User: How can a nanobody grip a largely helical surface where aromatic rings lie among charged and amide side chains? It has to cover the greasy parts while giving the polar ones partners. The target is the N-terminal domain of the mouse mitotic checkpoint kinase BUB1.

Target sequence: FEAHMQSYTGNDPLGEWESFIKWVEENFPDNKEYLMTLLEHLMKEFLHKKNYHNDSRFINYCLKFAEYNSDRHQFFEFLYNQGIGTKSSYIYMSWAGHLEAQGELQHASAIFQTGIHNEAEPKELLQQQYRLFQARLTGIHLPAQATTSEPLHSAQILNQVMMTNSSPEKNS

Starting nanobody: QLQLVESGGGLVQAGGSMRLSCAASGTGDIDLMGWHRQAPGKQRELVAKIDDGGSYYDDSVKGRFTISRDNTKNTVYLQMNSLKVEDTAVYYCAAFVISGSISSYWGQGTQVTVSS

Structure prediction before any mutation:
Amino acid sequence: FEAHMQSYTGNDPLGEWESFIKWVEENFPDNKEYLMTLLEHLMKEFLHKKNYHNDSRFINYCLKFAEYNSDRHQFFEFLYNQGIGTKSSYIYMSWAGHLEAQGELQHASAIFQTGIHNEAEPKELLQQQYRLFQARLTGIHLPAQATTSEPLHSAQILNQVMMTNSSPEKNS
Amino acid sequence: QLQLVESGGGLVQAGGSMRLSCAASGTGDIDLMGWHRQAPGKQRELVAKIDDGGSYYDDSVKGRFTISRDNTKNTVYLQMNSLKVEDTAVYYCAAFVISGSISSYWGQGTQVTVSS
């Protein structure tokens, strides 16, 4: 696979990665270190591929890789500083959720506001999550959505992203 | 651990040129180096970055700024030409090591002031 990607000249290298990672997850579901190594190489290959930095498939892999970083706040700061995921509501929700779980409530609020200011998509989802966060801070329960005060975990965010992912247009 | 030392900032007239340098010392293979800047009242923003796959520039500086590295890949340079008043900021060197997780290293910053 690595040799294939080094020689790949098509127009959707992320699609090739997606196919391979899916195959690895299906055939080696217990080998977390191998998946981490693949995600590391994917991250390195795509660091300067600006056209993928808000691609929902790439964002999904960034969220998966975040789980291997013990300092998840530092990881999300790295992504933001590189311009990666700045239009993705899933990045801001996972980032703010982590900060909330650490007790960093004012910082979590600032991350939500940054995502809203940057017009991250899906916009309605991010705004709803911010309202639920604010309700948790004040003890106000929202009629339709307030069941617990726990923030969204990265696995929950990944599940939502995977439900919205599309297949690549072209394979090599 | 890596330590980053920037040099080369200062005052320059609009239309002028300036070159920044950043030297990394310490252990670890650096995967990515770059320059970020922060103007007063603004968020820190990426200016340029370089790795083994090439270089990248923010659209606001493309064609005016050039990032490069020396043979050892431990020193990065930013050549800034056709400077504008809006380029006034504190410029930070950054280096990143990606091995199982991401380690980020930042310089102290160097002031660049572009006068009209």
């Amino acid at each position: 696979f690595e040799a294939h990607m080094q020689s790949y000249t098509g127009n959707d290298p992320l699609g090739e990665w997606e196919s391979f990672i899916k195959w690895v997850e299906e055939n080696f579901p217990d080998n977390k270190e191998y998946l981490m190594t693949l995600l590391e190489h994917l991250m390195k290959e795509f660091l300067h591929k600006k056209n993928y930095h808000n691609d929902s498939r790439f964002i999904n892999y960034c969220l998966k890789f975040a789980e291997y970083n013990s300092d998840r706040h530092q990881f999300f700061e790295f992504l933001y500083n590189q311009g990666i995921g700045t239009k993705s509501s899933y990045i801001y929700m996972s980032w703010a959720g982590h900060l909330e779980a650490q007790g960093e409530l004012q910082h979590a609020s600032a991350i939500f506001q940054t995502g809203i200011h940057n017009e991250a998509e899906p916009k309605e989802l991010l705004q709803q999550q911010y309202r639920l966060f604010q309700a948790r801070l004040t003890g106000i329960h929202l009629p339709a959505q307030a069941t617990t005060s726990e923030p969204l975990h990265s696995a929950q965010i990944l599940n939502q992203v995977m439900m919205t992912n599309s297949s690549p247009e072209k394979n090599s | 651990q890596l330590q980053l030392v920037e040099s080369g900032g200062g005052l320059v007239q609009a239309g002028g040129s300036m070159r920044l340098s950043c030297a990394a010392s310490g252990t670890g293979d650096i995967d990515l180096m770059g320059w970020h800047r922060q103007a007063p009242g603004k968020q820190r923003e990426l200016v340029a970055k370089i790795d083994d796959g090439g270089s990248y520039y923010d659209d606001s500086v493309k064609g005016r700024f050039t990032i490069s590295r020396d043979n050892t890949k431990n020193t990065v340079y930013l050549q800034m030409n056709s400077l504008k008043v809006e380029d006034t900021a504190v410029y930070y060197c950054a280096a990143f090591v990606i091995s199982g997780s991401i380690s980020s290293y930042w310089g102290q910053g160097t002031q660049v002031t572009v006068s009209s």

Model: The structures and binding effects discussed here are all computed, not measured. Numbering is sequential along each chain, not by an antibody scheme, and residues are the binder's unless assigned to the target. Each round alters the best design so far, the parent sequence.

User: Binder D31 forms a salt bridge with target K44, and S99 grazes target E40. Any binding benefit from D31->A/S99->G?

Model: None. It's a large predicted liability, with no reliable bound arrangement, so the parent stays. The lost charge in CDR1 or a floppier CDR3 might contribute, but the two cannot be separated.

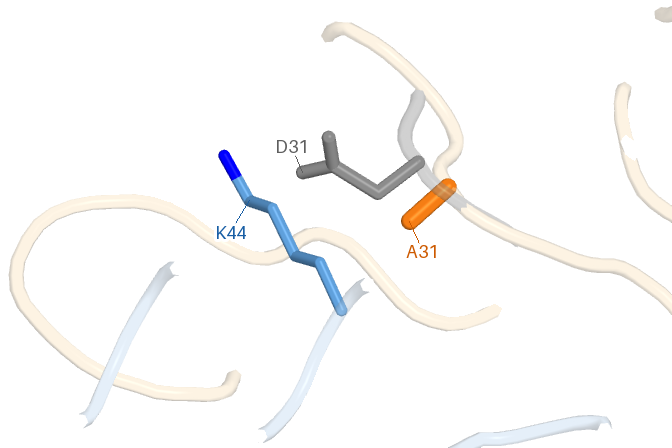
D31->A beside target K44, with the old side chain gray, the new one orange and target residues blue. Throughout, dashed lines are the polar contacts of just the one model drawn; some don't hold up in repeat predictions, and the text doesn't count them.

User: Y56 rests on target K50, G100's backbone hydrogen-bonds to target E40, and I102 lies against target F65, F75 and F78. Is Y56->T/G100->L/I102->S likely to gain or lose affinity?

Model: Likely to lose a little, so it is dropped. The binder shifts: L100 meets target M36, F65 and Y68, T56 only brushes target K50, and S102 hydrogen-bonds to target N69. The leucine's packing may partly offset leaving target F75 and F78.

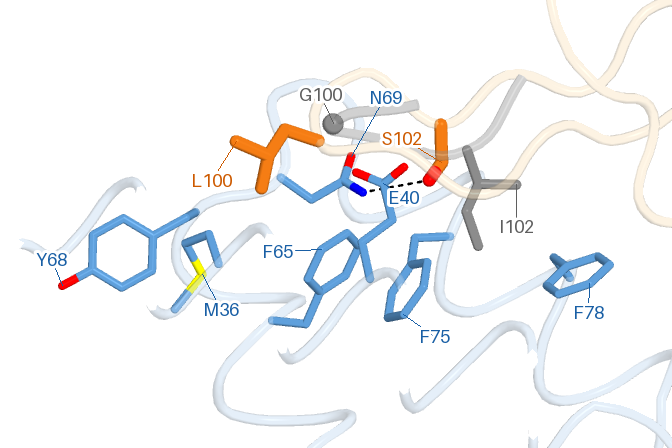
G100->L/I102->S among target M36, F65, Y68, N69, F75 and F78.

User: Y56->E replaces the CDR2 ring on target K50. Does the binder become less sticky?

Model: No, it is predicted to be slightly stickier, and becomes the parent sequence. E56 still lies against target K50, and G54's backbone gains a hydrogen bond to target H48. An acid plausibly suits the nearby lysine, although no salt bridge appears.

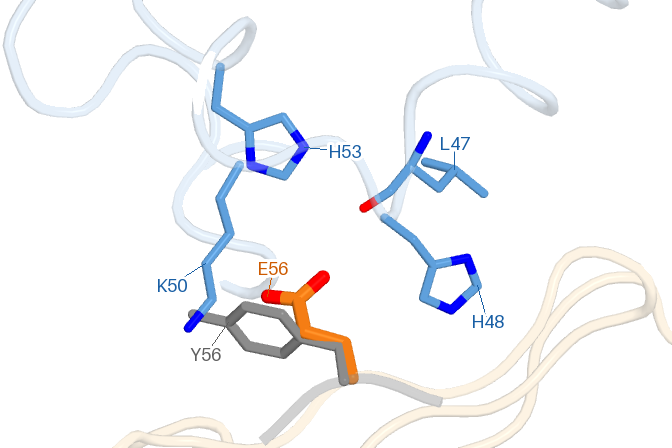
Y56->E near target L47, H48, K50 and H53.

User: Evaluate E56->Y/I102->V. E56 contacts target K50, while I102 in CDR3 covers target F75 and F78.

Model: Predicted affinity increases, and both substitutions carry forward. Y56 skims target H48 and K50; V102 keeps both phenylalanines and makes backbone hydrogen bonds to target N69 and Q74. Only valine now differs from the start, so it earns the credit, perhaps because a smaller hydrophobe seats the loop better.

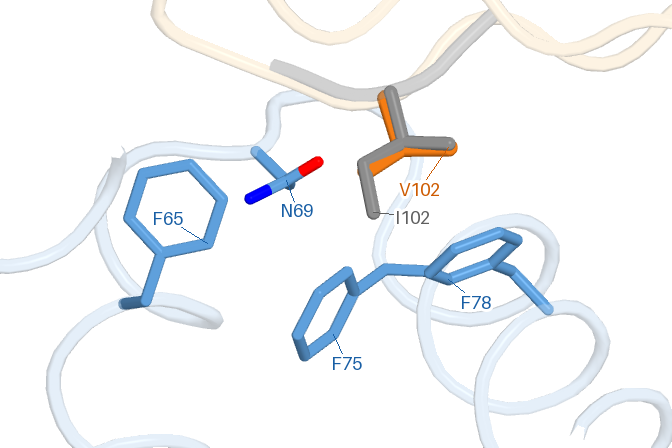
I102->V among target F65, N69, F75 and F78.

User: K49 hydrogen-bonds to target Q82 and the backbone of target L47, and I98 leans on target K44. Any benefit from K49->N/I98->E?

Model: No predicted benefit, no harm; the parent stands. In a shifted pose, N49 keeps target Q82, and E98 forms a salt bridge with target K44 as D31 loses its own. E98 also approaches target E40, so repulsion may cancel any gain.

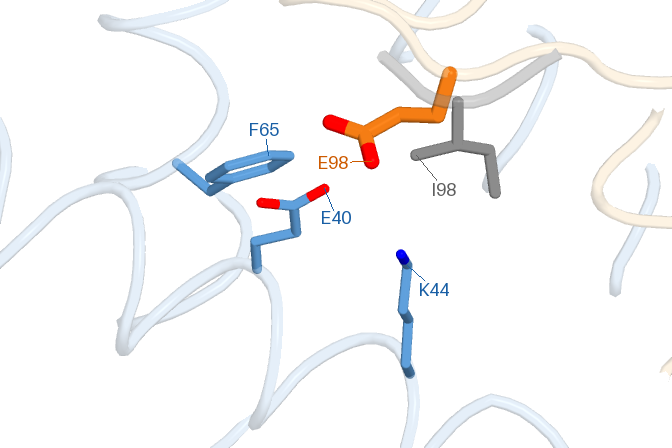
I98->E near target E40, K44 and F65, with the old binder laid onto the new pose.

User: I98 also hydrogen-bonds through its backbone to target K44. Assess whether I98->Y is likely to gain or lose affinity.

Model: Likely neither, and it is not kept. Y98 lies on target K44 without that bond, and D31's salt bridge goes. New framework contacts, including Q43 with target Y80, may compensate.

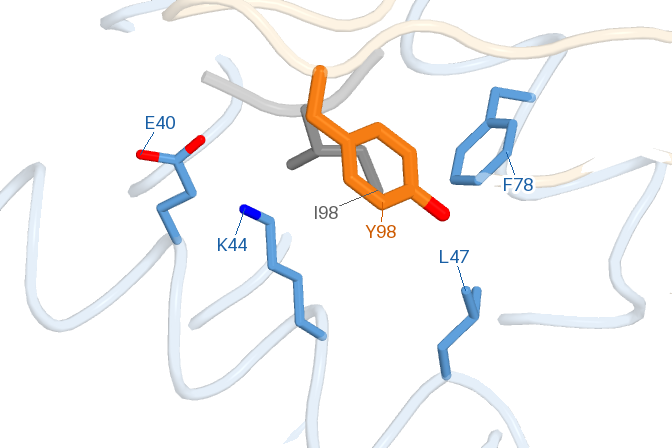
I98->Y beside target E40, K44, L47 and F78.

User: D51 in CDR2 touches and hydrogen-bonds to target H48. With D51->T, is the binder less sticky?

Model: No, it is modelled as slightly stickier, giving a new parent. T51 settles against target L47, L32 gains target L47 and Q82, and L46 reaches target Q82. Threonine's methyl group probably suits the leucine better than a carboxylate does.

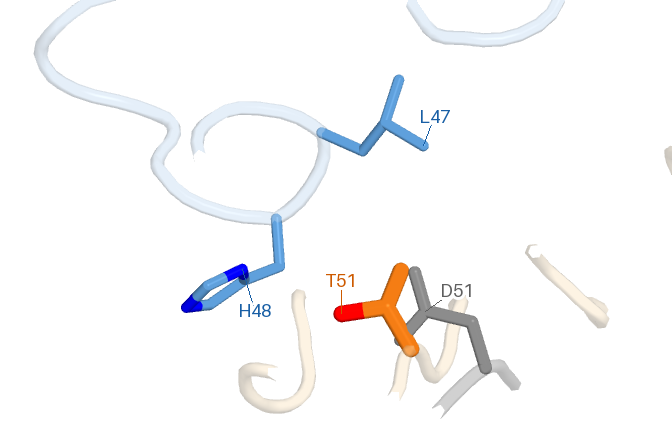
D51->T beside target L47 and H48.

User: G53's backbone bonds to target H48, Y56 sits on target K50, and I98 contacts target E40 and K44. Evaluate G53->A/Y56->W/I98->H.

Model: Computed affinity falls sharply, and the parent remains. No trustworthy complex emerges, so contacts cannot explain it. Added bulk in CDR2 or a polar ring in CDR3 could be responsible.

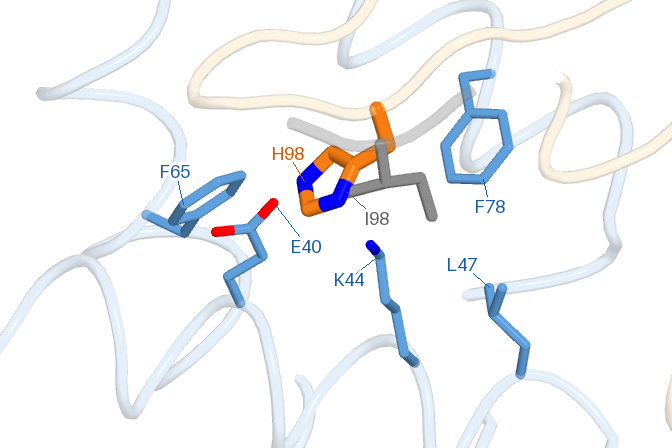
I98->H among target E40, K44, L47, F65 and F78.

User: F96 in CDR3 presses against target F78. Any benefit from F96->Y?

Model: Neither benefit nor harm is predicted, so F96 stays. Tyrosine keeps target F78 and adds a hydrogen bond to target Q82, while W106 leaves target N81. The shared ring seems to be what matters.

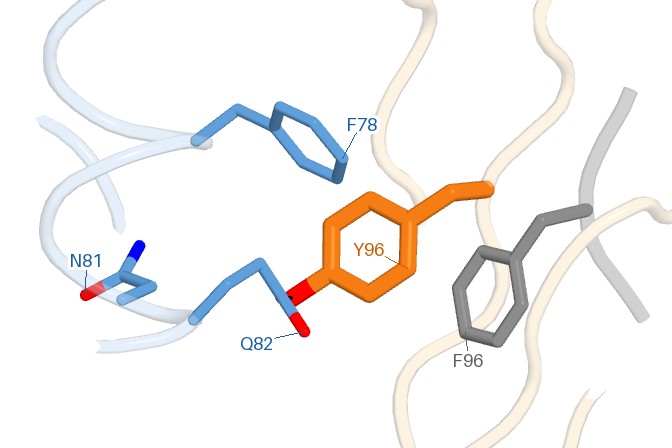
F96->Y near target F78, N81 and Q82.

User: S99 brushes target E40, to which G100's backbone bonds. Would S99->T/G100->S gain or lose affinity?

Model: Affinity is expected to hold, and the parent is unchanged. T99 makes only glancing contacts, while S100 exchanges the bond for contact with target M36, apparently an even trade.

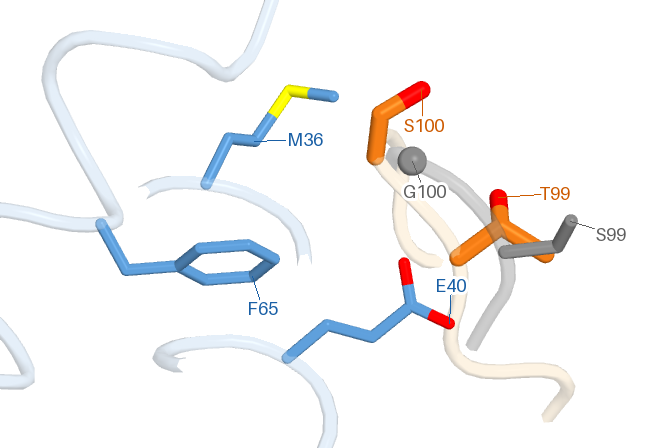
S99->T/G100->S beside target M36, E40 and F65.

User: G54 and S55 lightly touch target H48, and Y56 rests on target K50. Does G54->V/S55->Y/Y56->W make the binder less sticky?

Model: Yes, less sticky by prediction, so it is set aside. V54 meets target H48, but both new rings only skim the surface, and L32 loses target L47 and Q82. The bulkier CDR2 may disturb neighbouring packing, though no single substitution can be blamed.

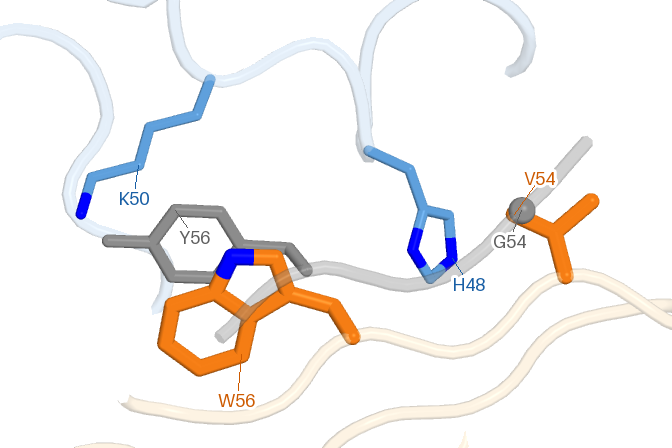
G54->V/Y56->W near target H48 and K50.

User: Evaluate K49->N alone. This CDR2 lysine bonds to the backbones of target L47 and Q82, and to the latter's side chain.

Model: There is no discernible effect on predicted affinity, and K49 is retained. N49 keeps only the side-chain bond, while framework Q38 and Q43 gain contacts elsewhere. A polar partner for target Q82 may suffice without the charge.

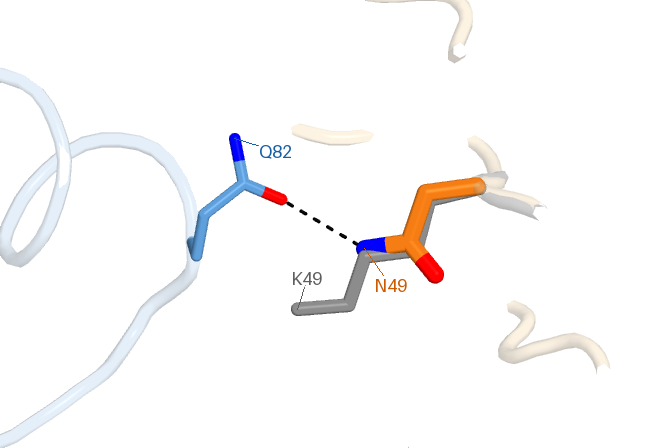
K49->N beside target Q82, with the old binder laid onto the new pose.

User: S55 only just reaches target H48. Any benefit from S55->Y by itself?

Model: Yes, a slight predicted benefit, and it joins the parent sequence. Y55 still hardly meets target H48, though I98 gains target L47. The local contacts do not explain the improvement.

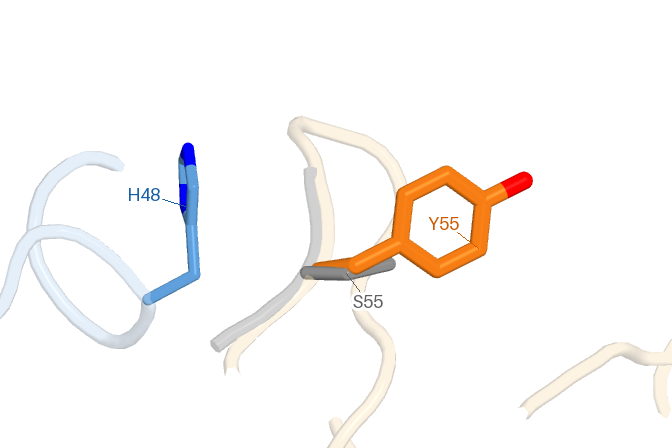
S55->Y beside target H48.

User: D31 pairs with target K44, G100 bonds to target E40, and S101 lies on target N69. Assess D31->F/G100->T/S101->L.

Model: It is predicted to lose a great deal of affinity and is discarded. No dependable pose is found. Three larger side chains may crowd these polar target residues, but their individual effects are unknown.

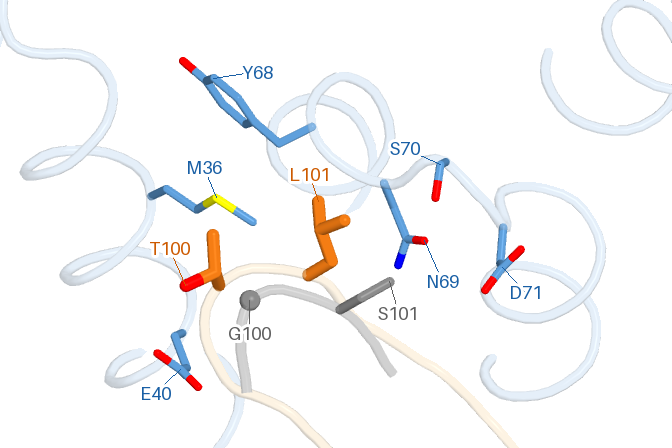
G100->T/S101->L among target M36, E40, Y68, N69, S70 and D71.

User: D31 has its salt bridge to target K44, Y56 contacts target H48 and K50, and S99 grazes target E40. Is D31->S/Y56->D/S99->R less sticky?

Model: No, slightly stickier in the model, and all three carry forward. S31 gives up the bridge and R99 stays peripheral, but D56 and D59 both form salt bridges with target K50, which also bonds to Y57's backbone. Charge pairing there is a plausible reason, echoing Y56->E, though it is not isolated.

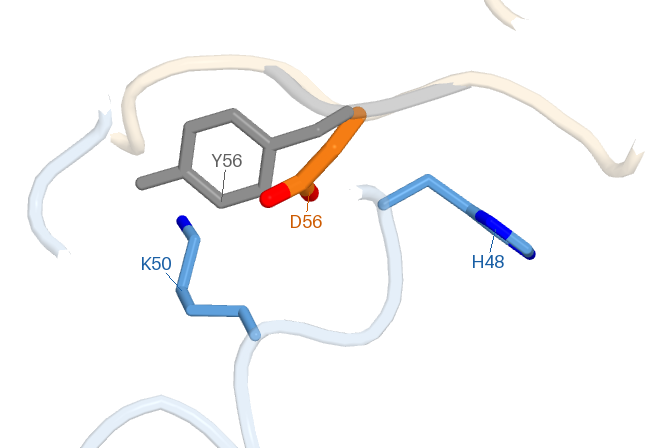
Y56->D beside target H48 and K50.

User: Y55 skims target H48, D56 pairs with target K50, and F96 sits on target F78. Evaluate Y55->T/D56->Y/F96->Y.

Model: Predicted affinity decreases, so the parent holds. T55 remains marginal, Y56 cannot form the salt bridge, Y96 bonds to target Q82, and L32 loses target L47 and Q82. Since F96->Y alone is neutral in an earlier round, the CDR2 substitutions are the likelier cause.

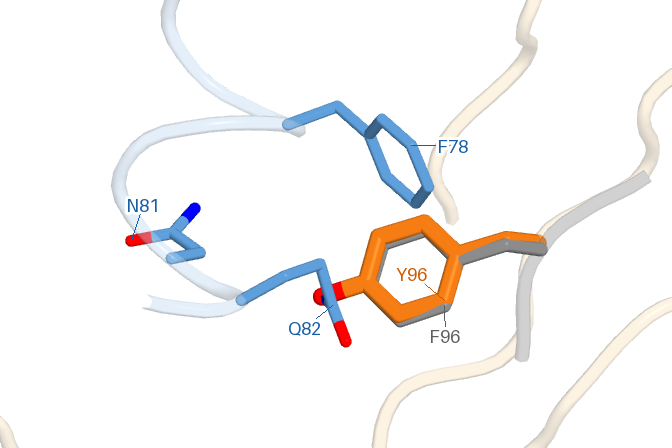
F96->Y beside target F78, N81 and Q82.

User: Which design comes out best, and what does this target want?

Model: The best carries D31->S/D51->T/S55->Y/Y56->D/S99->R/I102->V and is predicted to bind far better than the start, with a confidently modelled interface.

Its sequence: QLQLVESGGGLVQAGGSMRLSCAASGTGDISLMGWHRQAPGKQRELVAKITDGGYDYDDSVKGRFTISRDNTKNTVYLQMNSLKVEDTAVYYCAAFVIRGSVSSYWGQGTQVTVSS

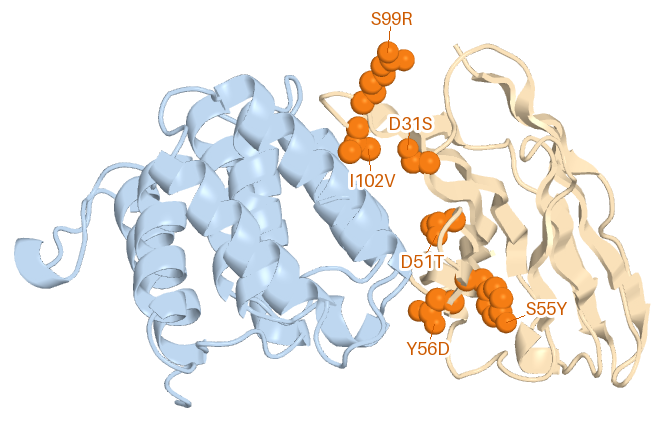
The whole final complex, with the target pale blue, the binder pale orange and side chains that differ from the start as orange spheres.

The predictions favor a hydrophobic centre: a compact valine at 102 on target F75 and F78, an aromatic ring at 96 on target F78, and L32, T51 and I98 around target L47, although 98 tolerates some variety. Framework H36 and W106 rest on target N81.

Around that centre, they favor an acid at 56 facing target K50, a hydrogen-bonding side chain at 49 for target Q82, and, slightly, tyrosine at 55. G53 and G100 supply backbone bonds to target H48 and E40, while the salt bridge from 31 appears dispensable.

They argue against enlarging several small loop residues together at 53 to 55 or 100 and 101, and suggest caution with tryptophan at 56, serine at 102, glycine at 99 or a nonpolar residue at 31, though each of these appears only alongside other substitutions.